The target is a bacterial nuclear transport factor 2 family protein.

Target sequence: MVQSNHPHAEAIEAAQQVLDDFMTAFNARDVKAWDATFNFPSVRLASGKMVIIRPGDHKAEMFGRGPLAEWDHSAWARRAVVHAGDDKVHLDTRFTRYRADGSVIGGFDSIYVITCEGGHWGVKIRSSYAP

Starting antibody Fv, with each chain numbered sequentially: VH: EVQLVQSGRGLVRPGGSLRLSCAASGFTFSDHAMSWVRQGPGMGLEWVSTILGVNDYTYYVDSVKGRFTISRDNSKDTLFLHMTSLRAEDTAVYYCAKVSGRLLPFNAFDSWGQGTLVTVSS VL: DIVMTQSPSTLSASVGDRVTITCRASQSVNNYLAWYQQKPGKAPKLLMYKTSKLETGVPSRFSGSGSGTEFTLTISSLQTDDFATYYCQKRDLFRYTFGPGTKVEIK

All structures and binding effects here come from computer predictions, not from measurements.

Q: What happens with heavy-chain V54E and light-chain R91S?

A: Predicted binding is much weaker. In the starting design, heavy-chain Val54 rests against target His120, and light-chain Arg91 forms a salt bridge with target Asp21. The candidate cannot be placed reliably, so its contacts are unknown, but serine cannot supply that charge pairing.

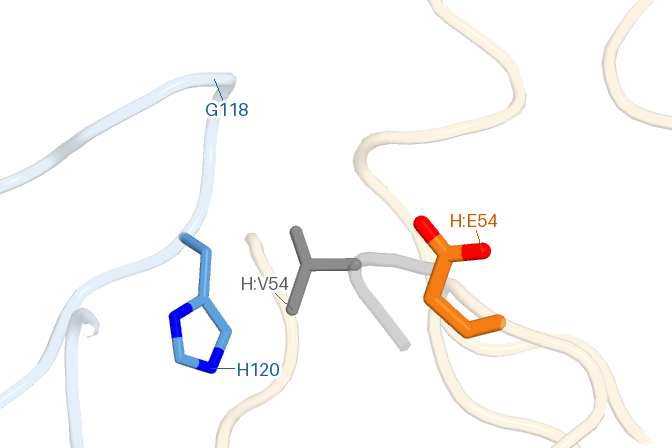
Heavy-chain V54E overlaid on the earlier pose near target Gly118 and His120, with the old side chain gray, the new one orange and target residues blue. Here and below, any dashes link polar atoms that lie close in one sampled model; the text counts only contacts that most of the models share.

Q: How does heavy-chain L104G/N107S fare?

A: The modelled interaction gets weaker. In CDR-H3, Leu104 has no stable contact, and glycine only grazes target Ala14 and Gln17. Ser107 loses the hydrogen bond from Asn107 to target Gln17, perhaps because it is too short. Glycine may also loosen the loop.

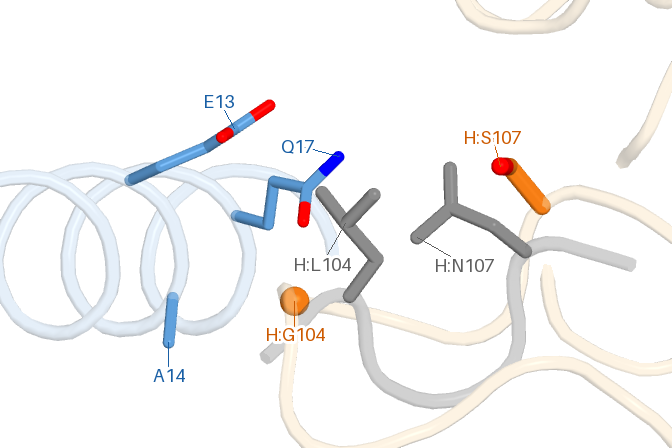
Heavy-chain L104G/N107S with target Glu13, Ala14 and Gln17.

Q: What about heavy-chain L103E with light-chain R91N?

A: The pair is predicted to destabilize the complex greatly, leaving no dependable pose. Heavy-chain Leu103 lies against target Glu10, where another negative charge could be repelled. Light-chain Asn91, being neutral, cannot replace the salt bridge to target Asp21.

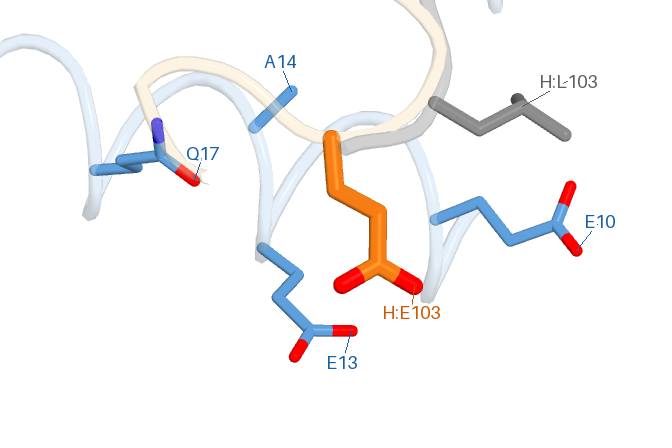
Heavy-chain L103E overlaid on the earlier pose, with target Glu10, Glu13, Ala14 and Gln17.

Q: What does heavy-chain D31S/L52Y do?

A: This candidate is expected to be a much weaker binder. Ser31 keeps only a trace of the contact Asp31 makes with target Gly118 and Gly119. Leu52 just brushes target Ala36, while Tyr52 reaches target His120. However, the heavy-chain Pro105 backbone and Asn107 both lose their hydrogen bonds to target Gln17, suggesting that CDR-H3 is disturbed.

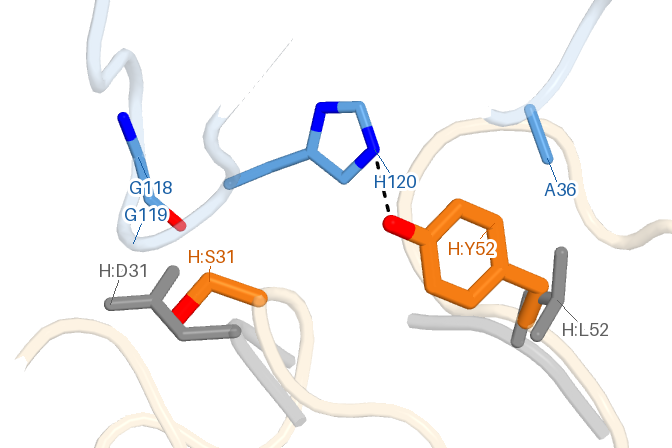
Heavy-chain D31S/L52Y with target Ala36, Gly118, Gly119 and His120.

Q: And heavy-chain V54S with light-chain Y32S?

A: Predicted binding is weaker. Neither serine holds a contact. Heavy-chain position 54 lets go of target His120, and light-chain position 32 gives up its packing against target Gln17 and Asp20, along with a hydrogen bond to Asp20. Heavy-chain Tyr57 and Pro105 lose hydrogen bonds too. The small side chains probably leave gaps.

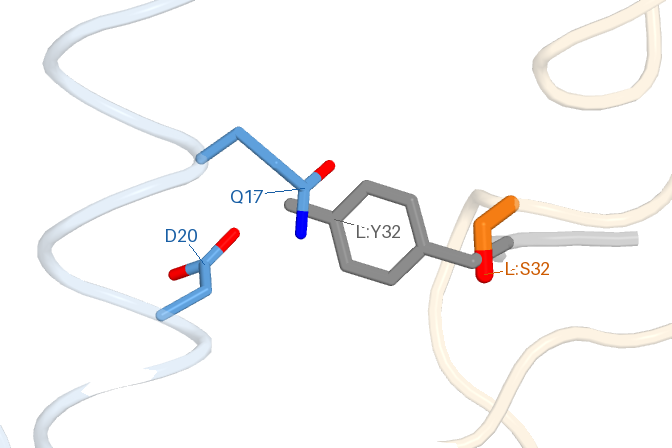
Light-chain Y32S with target Gln17 and Asp20.

Q: What comes of heavy-chain V54L with light-chain Y32F?

A: The modelled interaction gets far weaker, and the antibody's placement is uncertain. Light-chain Phe32 lacks the hydroxyl that bonds to target Asp20, and heavy-chain Leu54 may fit differently beside target His120. Without a pose, it is unclear why such conservative mutations cost so much.

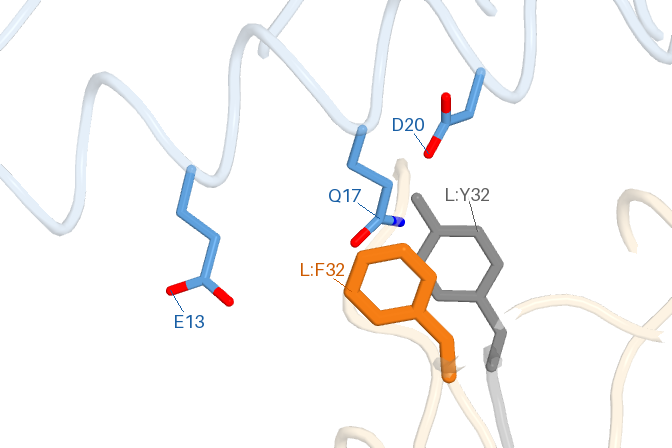
Light-chain Y32F overlaid on the earlier pose, with target Glu13, Gln17 and Asp20.

Q: How does heavy-chain Y57F/L103I compare?

A: It is predicted to destabilize the complex. Phe57, in CDR-H2, stays against target Lys32 and Asp35 and adds Ala36, but cannot make tyrosine's hydrogen bond to Asp35. Ile103 still meets target Glu10, yet the neighboring heavy-chain Arg102 loses its backbone hydrogen bond to target Trp121. Either loss could matter.

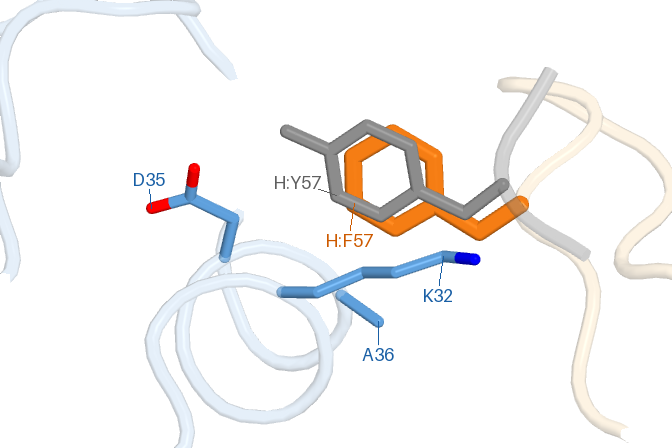
Heavy-chain Y57F with target Lys32, Asp35 and Ala36.

Q: What is the effect of heavy-chain Y57W with light-chain F94Y?

A: Predicted binding is much weaker. Heavy-chain Trp57 covers target Lys32, Asp35 and Ala36 without the hydrogen bond to Asp35. Light-chain Tyr94 keeps target Ala36 but loses Ala33, and heavy-chain Arg102 again loses its bond to target Trp121. A polar hydroxyl may be a poor match for the alanine patch.

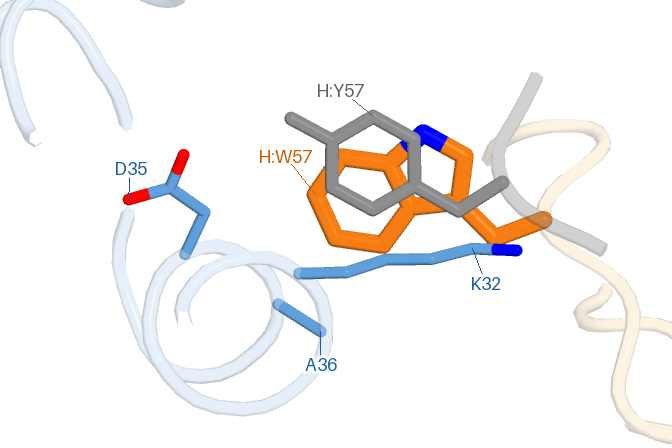
Heavy-chain Y57W with target Lys32, Asp35 and Ala36.

Q: What does heavy-chain Y59F/L104Y bring?

A: The modelled interaction gets stronger, and this becomes the working design. Phe59 retains tyrosine's contact with target Lys32 and adds Ala33, plausibly because a nonpolar ring suits that helix surface. Tyr104, like leucine, has no stable target contact. Heavy-chain Tyr57 gains target Ala36 while losing its hydrogen bond to Asp35, so that bond appears dispensable here.

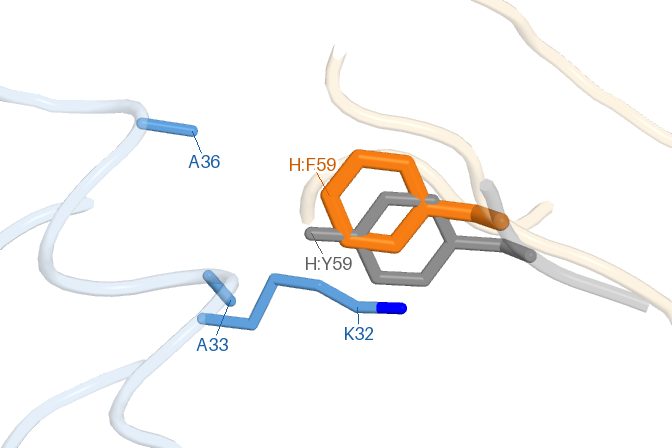
Heavy-chain Y59F with target Lys32, Ala33 and Ala36.

Q: What about light-chain R91Y/L93F?

A: The candidate is expected to be a far weaker binder, with no trustworthy pose. Tyr91 removes the charge that pairs with target Asp21. Leu93 sits against target Asp21, Thr24 and Ala25, where a rigid ring may fit less well.

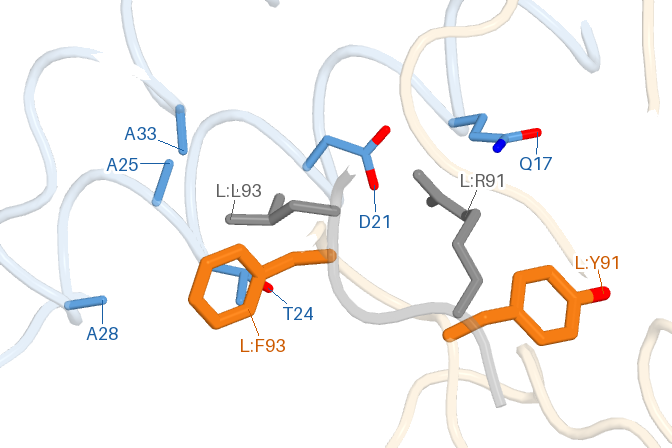
Light-chain R91Y/L93F with target Gln17, Asp21, Thr24, Ala25, Ala28 and Ala33.

Q: How does heavy-chain D31S/L103F do?

A: It is predicted to stabilize the complex, and both mutations join the working design. Phe103 lies against target Glu10 as leucine does, perhaps offering a broader surface. Ser31 again only skims target Gly118 and Gly119, and light-chain Tyr32 loses its packing against target Asp20. The contacts do not explain the gain, though D31S is evidently tolerable in this setting.

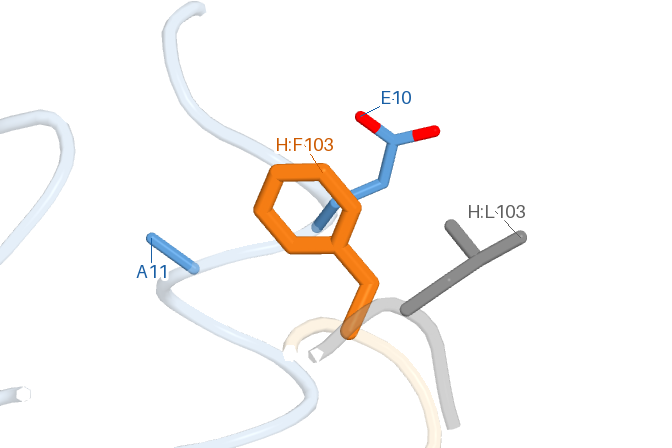
Heavy-chain L103F with target Glu10 and Ala11.

Q: What happens with heavy-chain T58V/F103I?

A: Predicted binding is weaker. Position 58 bonds to target Lys32 through its backbone, which valine preserves, and Ile103 still touches target Glu10. The contacts offer no explanation, but both candidates with Ile103 fall behind, hinting that its branched shape fits poorly.

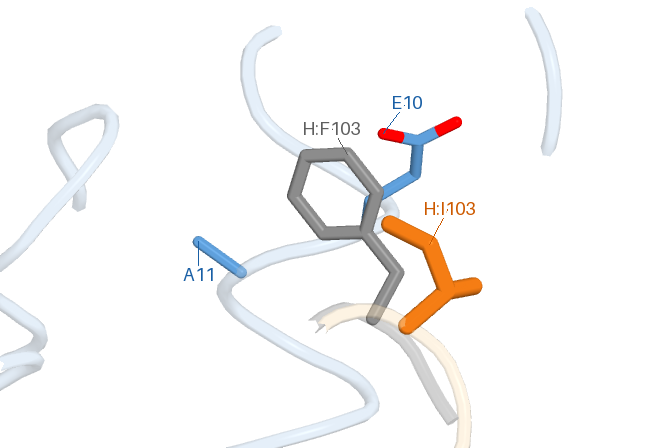
Heavy-chain F103I with target Glu10 and Ala11.

Q: What does heavy-chain L52F/F106L change?

A: The candidate is expected to be a stronger binder and becomes the working design. The pose shifts. Phe52 spans target Ala36 and His120, where leucine only brushes Ala36. Position 106 leaves target His120, with leucine settling against Glu13 and Gln17.

Heavy-chain Tyr104 now nestles against target Gln17, Val18, Asp21, His120 and Trp121, hydrogen bonding to Asp21, and light-chain Phe94 also reaches Asp21. This new packing may outweigh the lost backbone hydrogen bonds from heavy-chain Arg102 to target Trp121 and from heavy-chain Pro105 to target Gln17.

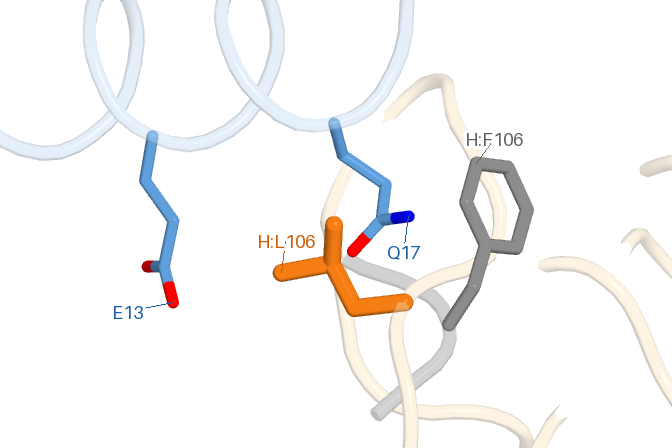
Heavy-chain F106L with target Glu13 and Gln17, the old binder overlaid on the new pose.

Q: And heavy-chain T58V/Y104R?

A: The modelled interaction gets weaker. Val58 keeps the backbone bond to target Lys32, but Arg104 holds none of tyrosine's contacts. The heavy-chain Arg102 and Pro105 backbone bonds return, as does a salt bridge from light-chain Lys53 to target Glu13. This resembles the earlier arrangement, suggesting that the tyrosine helps hold the shifted pose.

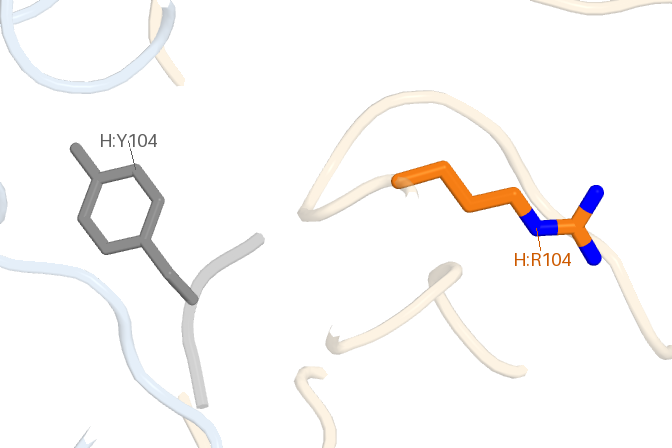
Heavy-chain Y104R, with the old binder overlaid on the new pose and no target residue near enough to draw.

Q: How does heavy-chain N55D with light-chain L93F fare?

A: It is predicted to destabilize the complex substantially. Heavy-chain position 55 trades a faint contact with target His120 for one with Phe40. Light-chain Phe93 keeps target Asp21, Thr24 and Ala25 and adds Ala33, while heavy-chain Phe59 loses target Lys32. These changes hardly account for so large a drop, although extra negative charge may be unwelcome near this acidic surface.

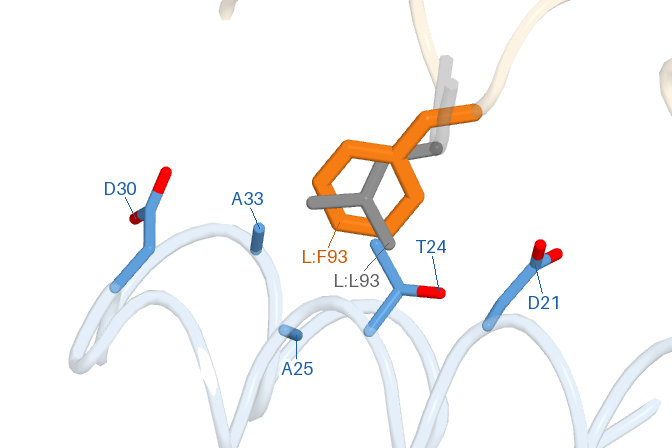
Light-chain L93F with target Asp21, Thr24, Ala25, Asp30 and Ala33.

Q: What comes of light-chain Y32S/L93H?

A: Predicted binding is weaker. Tyr32 now only grazes target Gln17 and Asp20, and serine loses even that. His93 keeps target Thr24 and Ala25 and hydrogen bonds to Asp30, but leaves Asp21. The new polar contact apparently does not make up for what is lost.

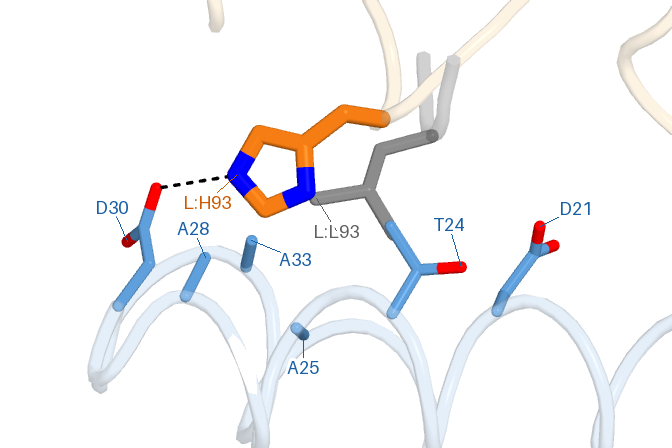
Light-chain L93H with target Asp21, Thr24, Ala25, Ala28, Asp30 and Ala33.

Q: What about heavy-chain Y104L with light-chain Y32S?

A: This candidate is expected to be a weaker binder. Heavy-chain Leu104 retains neither tyrosine's packing nor its hydrogen bond to target Asp21. Light-chain Ser32 makes no stable contact, and light-chain Phe94 slips off target Asp21. Heavy-chain Tyr104 has much more contact to lose than light-chain Tyr32, making its removal the likelier cause.

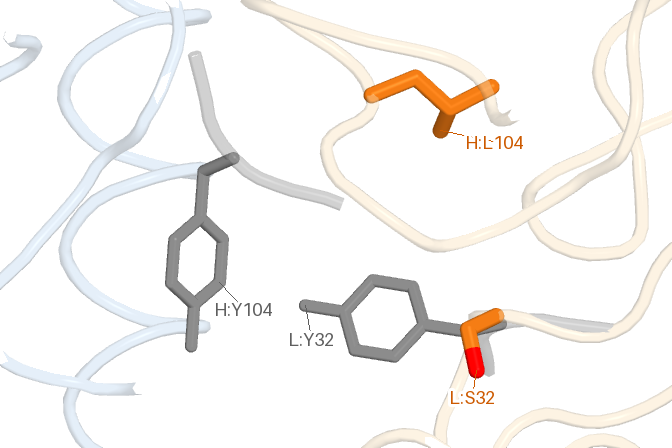
Heavy-chain Y104L and light-chain Y32S, with the old binder overlaid on the new pose and no target residue near enough to draw.

The best design overall carries heavy-chain D31S/L52F/Y59F/L103F/L104Y/F106L and the original light chain. Its predicted binding is much stronger than that of the starting design, and its interface is modelled with confidence.

Final sequence: VH: EVQLVQSGRGLVRPGGSLRLSCAASGFTFSSHAMSWVRQGPGMGLEWVSTIFGVNDYTFYVDSVKGRFTISRDNSKDTLFLHMTSLRAEDTAVYYCAKVSGRFYPLNAFDSWGQGTLVTVSS VL: DIVMTQSPSTLSASVGDRVTITCRASQSVNNYLAWYQQKPGKAPKLLMYKTSKLETGVPSRFSGSGSGTEFTLTISSLQTDDFATYYCQKRDLFRYTFGPGTKVEIK

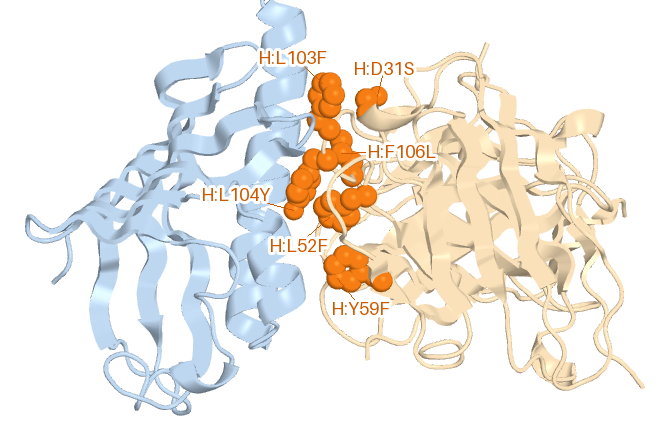
The final complex, with the target pale blue, the binder pale orange and the mutated side chains as orange spheres.

The predictions favor an aromatic center in CDR-H3. Heavy-chain Tyr104 lies between the target's Gln17–Asp21 helix segment and His120 and Trp121, its hydroxyl suited to bonding with Asp21. Heavy-chain Phe103 now rests against target Cys116 and Gly119 and shares a backbone hydrogen bond with Trp121. Heavy-chain Leu106 covers target Glu13 and Gln17, and heavy-chain Asn107 hydrogen bonds to Gln17.

They also favor positive charges along that acidic helix: heavy-chain Arg102 for target Glu10, light-chain Lys50 for Glu13 and light-chain Arg91 for Asp21. Around target Lys32 to Ala36, they prefer the rings of heavy-chain Phe52, Tyr57 and Phe59 and light-chain Phe94, with heavy-chain Thr58 supplying a backbone bond. Compact nonpolar side chains suit heavy-chain position 54, beside target Gly119, and light-chain position 93, beside target Thr24 and Ala25.

Because mutations come in pairs, individual effects remain inferences. Still, the predictions argue against replacing light-chain Arg91 or Tyr32, adding acidic residues at the interface, putting isoleucine at heavy-chain position 103, or giving up heavy-chain Tyr104 once it engages the target.